The binder covered a largely hydrophobic surface of a glutaredoxin from fabids, formed by two helical stretches and a short adjoining loop.

Target sequence: MQEAIPYRTNWLSAGSRDPPVVIKMVSENAVIVFGKRGCCMCHVVKRLLLGLGVNPVVYEVEEDGEVKVIEELTRMVGLEDGSRSSSVQFPAVFVGGKLFGGLERVMATHISGELVPILKDAGALWL

Starting binder: NPIEEKIKRIIEFARKMIKFLYEWLKENYDDDDDDDDDIIEEAEKALEEIISMFEPMLRKVLN

Predicted structure:
Amino acid sequence: MQEAIPYRTNWLSAGSRDPPVVIKMVSENAVIVFGKRGCCMCHVVKRLLLGLGVNPVVYEVEEDGEVKVIEELTRMVGLEDGSRSSSVQFPAVFVGGKLFGGLERVMATHISGELVPILKDAGALWL
Amino acid sequence: NPIEEKIKRIIEFARKMIKFLYEWLKENYDDDDDDDDDIIEEAEKALEEIISMFEPMLRKVLN
């Protein structure tokens, strides 16, 4: 049994700044897009998915939190693969709990006809 | 016919991407603020990235 409250001094911390739980966000959403606030490419990805009938969750990261979120996502993806993986880059699209790619991958799979079946498999499209 | 249809899909998607970029630019650019150079630079970078994604796709279809 772990000591649930060994540091009572922490419960008085106003303004606790816990980092976002990216693992939970990725697992809870059929499609989620991570992007830098103010980056137009995140907007373009969102609009493309909306045009297909998908309403993705979009998480915009502030500049001072960007490095931390990228590190957390990269670690998560590396654990999923069980081998080496390249660093995650924004915008990053996750489908069905797994890294799908960025705008380049969305575009390529849409043109090839592969994207809609992938989105349906993840439960992001109900038609 | 199949090659022509792929080219039409690529062109249509390029137009949509440029339209979305233009909409973003209008929402984030203010002529009264001379410090918007970063917004213009970001949009130019995004446009170059979008074009570079379509060029190989067109070459692949046309080869």
């Amino acid at each position: 049994m772990q000591e649930a409250i060994p540091y009572r001094t922490n419960w008085l911390s106003a303004g606790s700044r816990d980092p976002p739980v990216v693992i939970k966000m990725v697992s809870e959403n059929a499609v989620i897009v991570f992007g830098k606030r103010g980056c137009c490419m995140c907007h373009v990805v969102k609009r493309l998915l909306l045009g297909l009938g998908v309403n993705p969750v979009v998480y915009e990261v502030e500049e001072d939190g960007e490095v931390k979120v990228i590190e957390e996502l990269t670690r998560m993806v590396g654990l999923e693969d069980g081998s080496r993986s390249s660093s995650v880059q924004f915008p990053a699209v996750f489908v069905g709990g797994k890294l799908f790619g960025g705008l380049e991958r969305v575009m390529a799979t849409h043109i090839s006809g592969e994207l809609v079946p992938i989105l349906k498999d993840a439960g992001a499209l109900w038609l | 016919n199949p090659i022509e249809e792929k080219i039409k899909r690529i062109i249509e998607f390029a137009r949509k991407m440029i339209k979305f970029l233009y909409e973003w630019l209008k929402e984030n650019y203010d002529d009264d603020d001379d410090d918007d150079d970063d917004i213009i630079e970001e949009a130019e970078k995004a446009l170059e990235e979008i074009i570079s994604m379509f060029e190989p796709m067109l070459r692949k279809v046309l080869n």

One side of this surface comprised target residues G38 and C39 in the loop, followed by helical C40, M41, H43, V44, R47 and L48. The other comprised L103, E104, V106, M107, A108, H110 and I111. The binder laid two helices across it.

All structures and effects on binding described here were computed, not measured. Each mutant carried replacements in the binder and was compared with the baseline, the best design up to that point.

## Mutant 1

I10→V, E42→Q and A43→N were together computed to be strongly unfavorable. I10 had packed against target I111 and E42 against target C40, while A43 had no steady contact. Valine shortened a hydrophobic side chain and glutamine removed a charge, but the mutant could not be placed reliably on the target, so the cause remained uncertain.

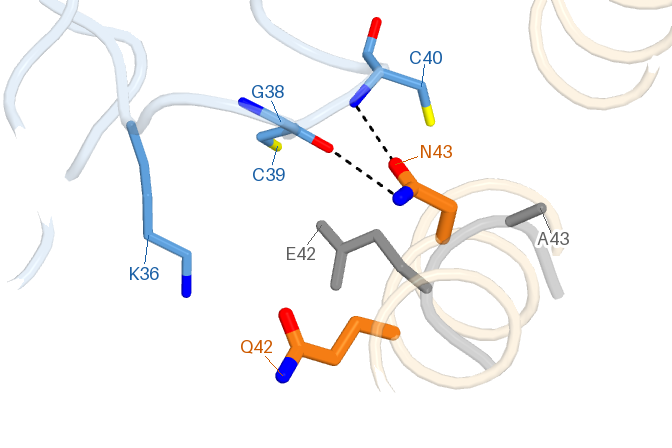
E42→Q and A43→N near target K36, G38, C39 and C40, with old side chains gray, new ones orange and target residues blue. Dashes in these pictures mark polar contacts in a single prediction; the text follows the consensus of the predictions, so the two can differ.

## Mutant 2

With F13→E and W24→Q, predicted affinity was much lower. F13 had rested on target L48, M107 and H110, and W24 on target C40 and H43. No dependable pose emerged, plausibly because polar side chains covered these patches less well than aromatic rings.

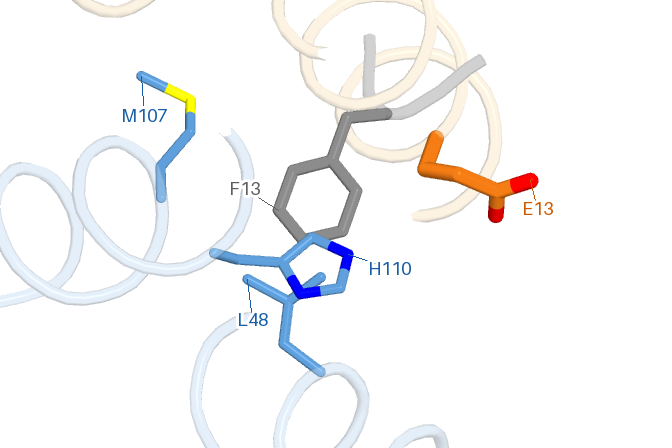
F13→E beside target L48, M107 and H110, with the mutant overlaid on the baseline pose.

## Mutant 3

R9→Q with E42→D ranked far worse, and the binding mode became uncertain. R9 had only grazed target I111. Aspartate kept the charge of E42 but was one carbon shorter, possibly too short to pack on target C40.

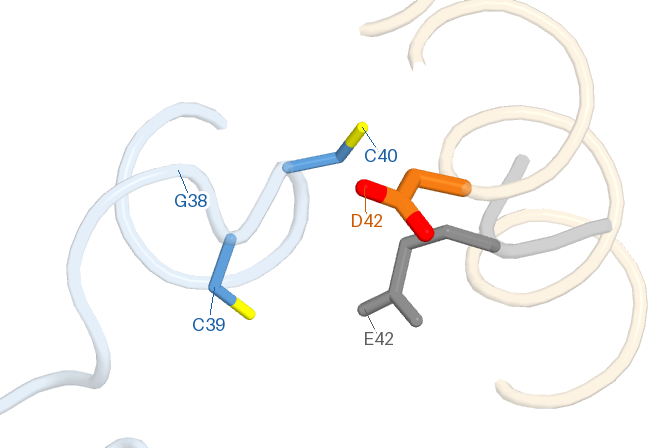
E42→D near target G38, C39 and C40.

## Mutant 4

The calculation strongly disfavored W24→F with M53→I and gave no trustworthy complex. Phenylalanine offered target C40 and H43 a smaller ring. Flexible M53 had spanned target L103, E104 and M107, a fit that the stiffer, branched isoleucine may not have reproduced.

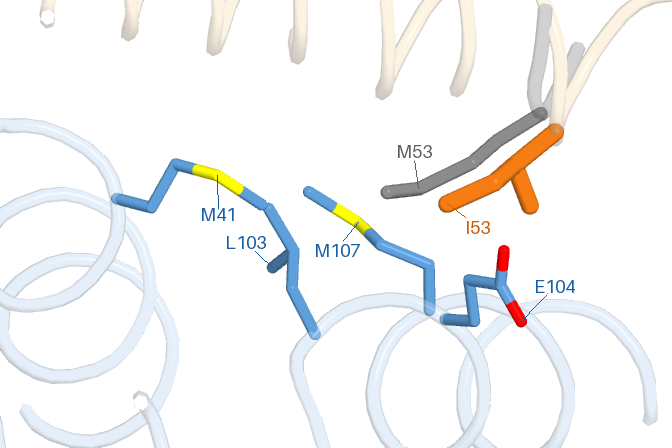
M53→I among target M41, L103, E104 and M107.

## Mutant 5

R9→M and W24→Y gave a much lower predicted affinity. Methionine removed a charge at the rim near target I111, and tyrosine put a single ring where the broad indole had met target C40 and H43. Retaining aromatic character did not preserve a reliable pose in this pairing.

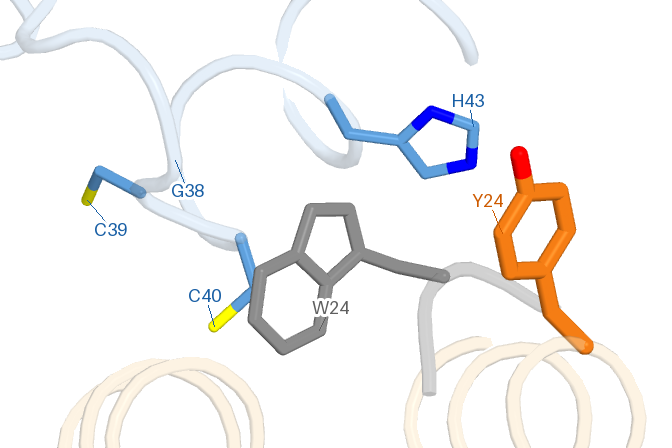
W24→Y near target G38, C39, C40 and H43, with the mutant overlaid on the baseline pose.

## Mutant 6

Combining W24→F with A46→M was computed to be highly unfavorable, leaving the binder's placement unresolved. Besides losing the indole, the mutant may have crowded target M41, which the small A46 already touched.

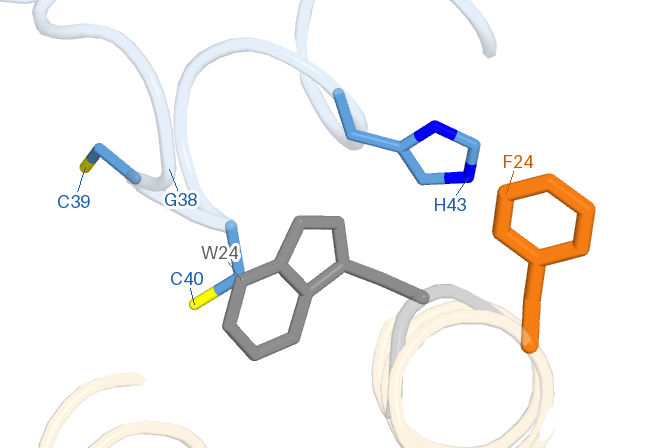
W24→F near target G38, C39, C40 and H43, with the mutant overlaid on the baseline pose.

## Mutant 7

The mutant carrying F13→L, E27→M and M53→Y ranked far worse. Leucine offered less surface to target L48, M107 and H110, while tyrosine brought a rigid ring toward target L103, E104 and M107. E27 had merely brushed target H43. Without a credible pose, these effects could not be separated.

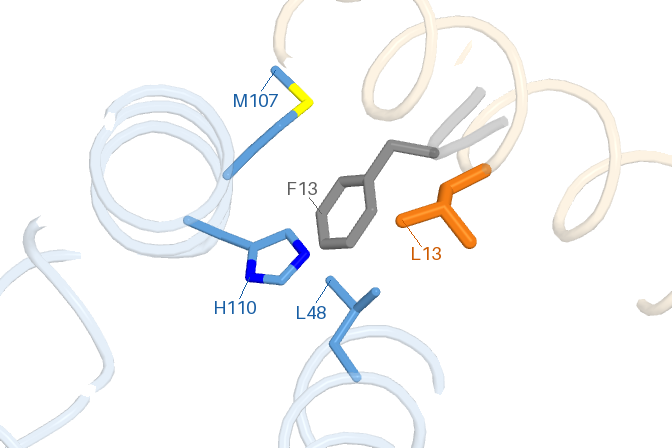
F13→L beside target L48, M107 and H110, with the mutant overlaid on the baseline pose.

## Mutant 8

R9→G and I50→R were heavily disfavored by the calculation, and no clear binding mode remained, so the starting design was still the baseline. Glycine may have loosened the first helix near target I111, and arginine introduced a charge where I50 had packed on the nonpolar target M41.

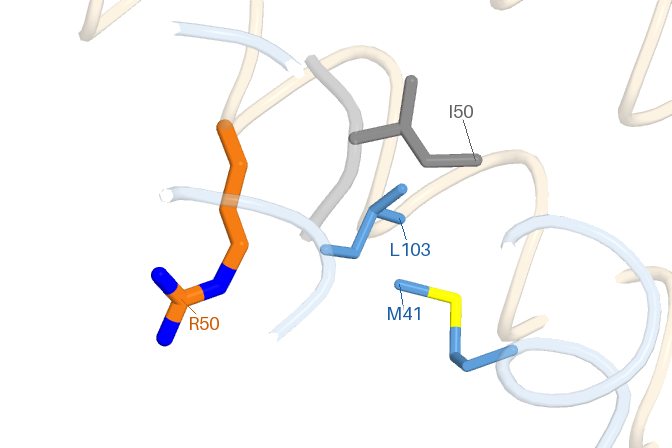
I50→R near target M41 and L103.

## Mutant 9

For K6→Q with P56→R, predicted affinity was much higher, and both entered the baseline. Neither original residue had made a steady contact. R56 formed a salt bridge with target E104, whereas Q6 only grazed target I111. Binder R9 and M57 gained packing on target I111 and E104, respectively, although F54 lost target M107.

The new charge pair was a likely contributor. Removing proline, which lacks the backbone NH needed for helical hydrogen bonding, may also have steadied the second helix.

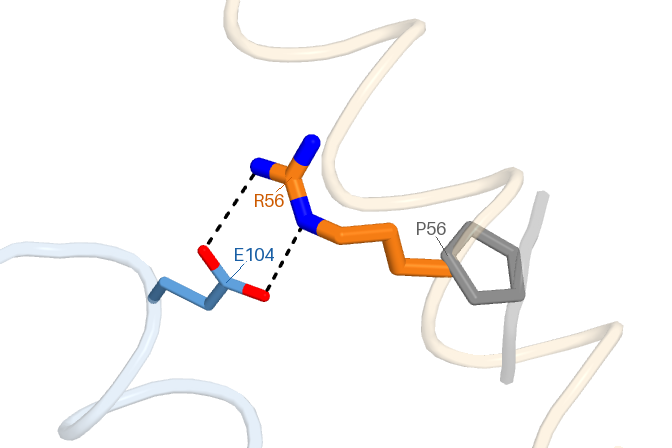
P56→R beside target E104.

## Mutant 10

F20→I, D31→P and A46→G ranked better and were carried forward. I20 kept the packing of F20 on target V44, R47 and L48, so a ring was not required there. P31 lay in the binder's loop, away from the target. G46 only lightly touched target C40 and M41, where alanine had packed on M41.

Binder K16 gained target L48 and E42 gained target C39, while the salt bridge from E23 to target R47 was lost. The smaller side chains may have let the helices settle differently.

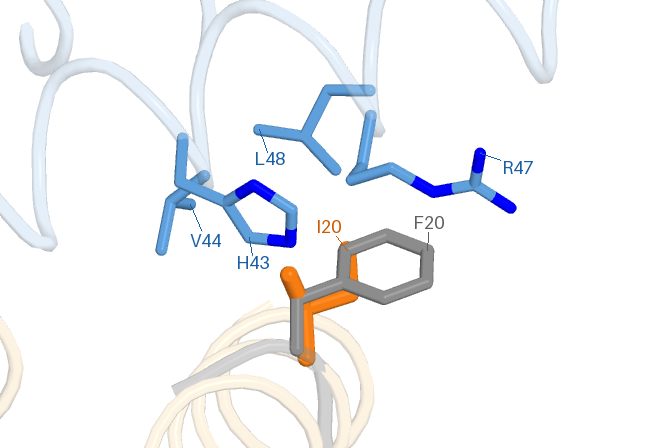
F20→I facing target H43, V44, R47 and L48.

## Mutant 11

K26→E with I39→V was computed to be favorable and became the baseline. Neither binder position touched the target steadily before or after, so contacts did not explain the gain. An effect on the binder's own fold or charge was possible.

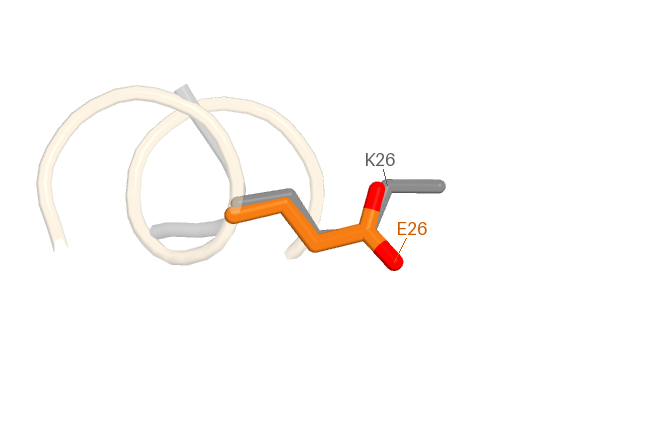
K26→E, with no target residue close enough to be drawn.

## Mutant 12

A14→L and E49→S lowered the predicted affinity. Position 14 stayed out of steady contact, but serine barely reached target M41, on which the longer E49 had packed. Binder F13 also gained target I111 as R9 lost it. Reduced cover of M41 may have contributed, as may the added bulk at position 14.

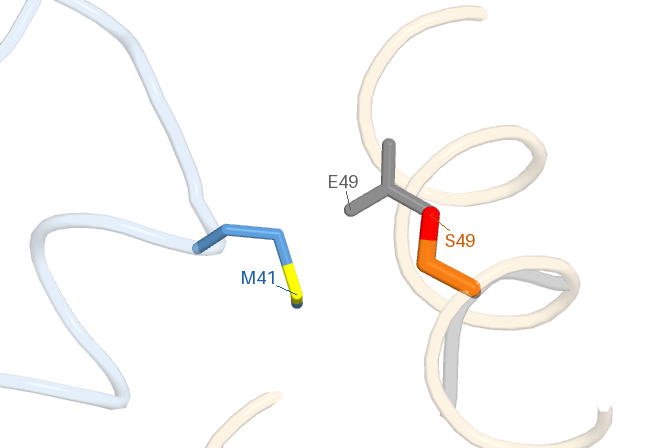
E49→S beside target M41.

## Mutant 13

The calculation strongly disfavored L21→V with E42→M. V21 still packed on target C40. E42 had packed on target C39 and C40 and hydrogen-bonded to the C40 backbone, whereas M42 only skimmed target G38 and C40.

Binder R9, K16 and M17 lost packing on target I111, L48 and V44, respectively, despite new contacts from F13, M53 and F54. The glutamate may have anchored this end of the interface, since a carboxylate suits the exposed backbone NH groups at the start of a helix.

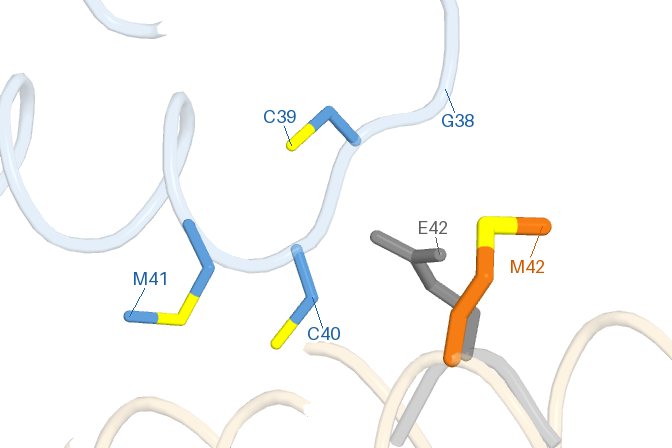
E42→M near target G38, C39, C40 and M41.

## Mutant 14

I10→H, F13→T and M53→F together ranked far worse. H10 still met target I111, but T13 touched only that residue, giving up target L48, M107 and H110. F53 kept target E104 and exchanged L103 for M107, A108 and I111. Binder M57 lost target M107, and F54 gained I111. The new packing apparently did not compensate for uncovering the patch beneath F13.

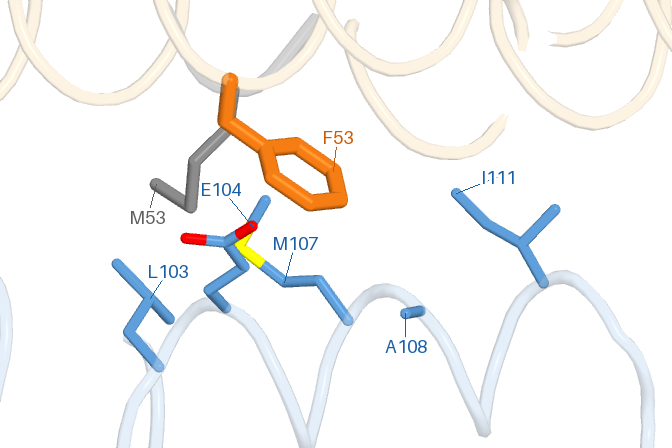
M53→F among target L103, E104, M107, A108 and I111.

## Mutant 15

With R9→F, E23→D and A43→V, predicted affinity was far lower. F9 packed on target H110 and I111 but could not make arginine's hydrogen bond to the I111 backbone. The salt bridge from E23 to target R47, present again in this baseline, vanished with the shorter aspartate. V43, like alanine, scarcely touched target C40.

Binder K16 and M17 lost contacts while F13, L21 and M53 gained others. The two missing polar links offered a plausible explanation.

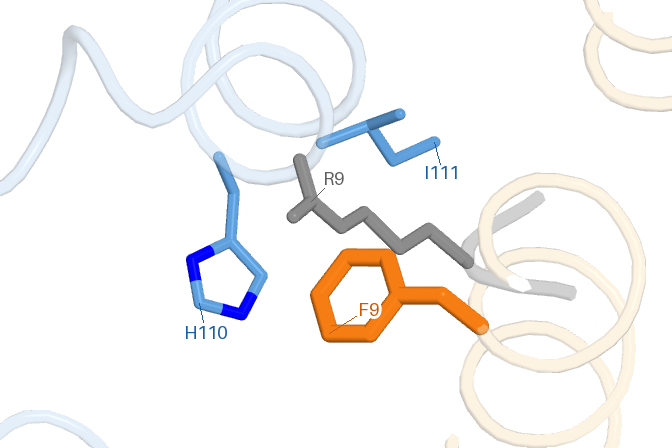
R9→F beside target H110 and I111.

## Mutant 16

E27→D with A43→D was computed to be strongly unfavorable. The original residues had made only marginal contact with target H43 and C40, respectively, yet the mutant had no reliable pose. Those contacts explained little, although aspartate's low helix propensity may have mattered.

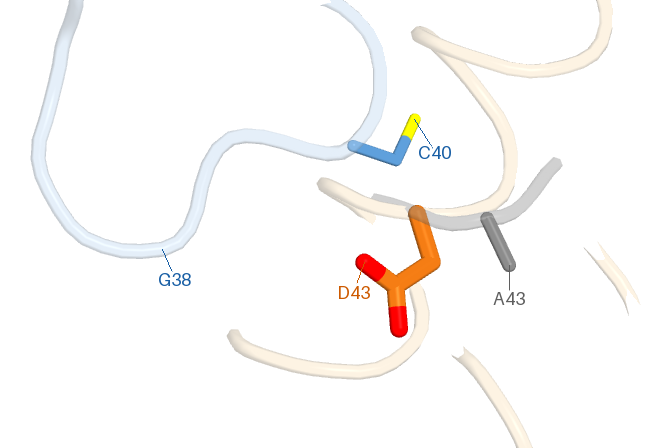
A43→D near target G38 and C40.

## The resulting design

Mutant 11 was the best overall, ranking far better than the start with a confidently predicted interface. It carried K6→Q, F20→I, K26→E, D31→P, I39→V, A46→G and P56→R.

Its sequence: NPIEEQIKRIIEFARKMIKILYEWLEENYDPDDDDDDDVIEEAEKGLEEIISMFERMLRKVLN

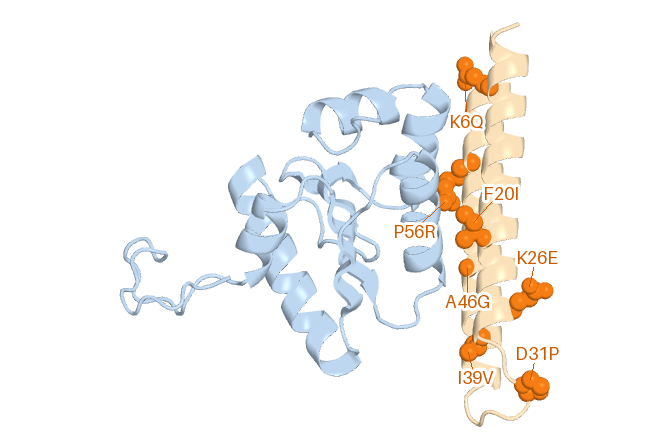
The whole complex, with the target pale blue, the binder pale orange and side chains differing from the start as orange spheres.

Because replacements always came in groups, preferences at single positions remained inferences. The predictions favored a hydrophobic center, with binder F13 over target L48, M107 and H110, and M17 and I20 over target V44 and L48. Around it, binder L21 and W24 covered target C40, E49 and I50 covered M41, and I10 met I111. The flexible binder M53 lay on target L103 and E104, and M57 on M107 and A108.

At the edges, the predictions favored long charged side chains: binder R56 for target E104, E23 for target R47, and E42 and R9 for the target backbone at C40 and I111. Small residues suited binder positions 43 and 46. The changes to avoid, judging from the disfavored mutants, were shrinking F13 or W24, putting a charge at position 50, placing a ring or branched side chain at 53, and shortening or neutralizing the edge residues.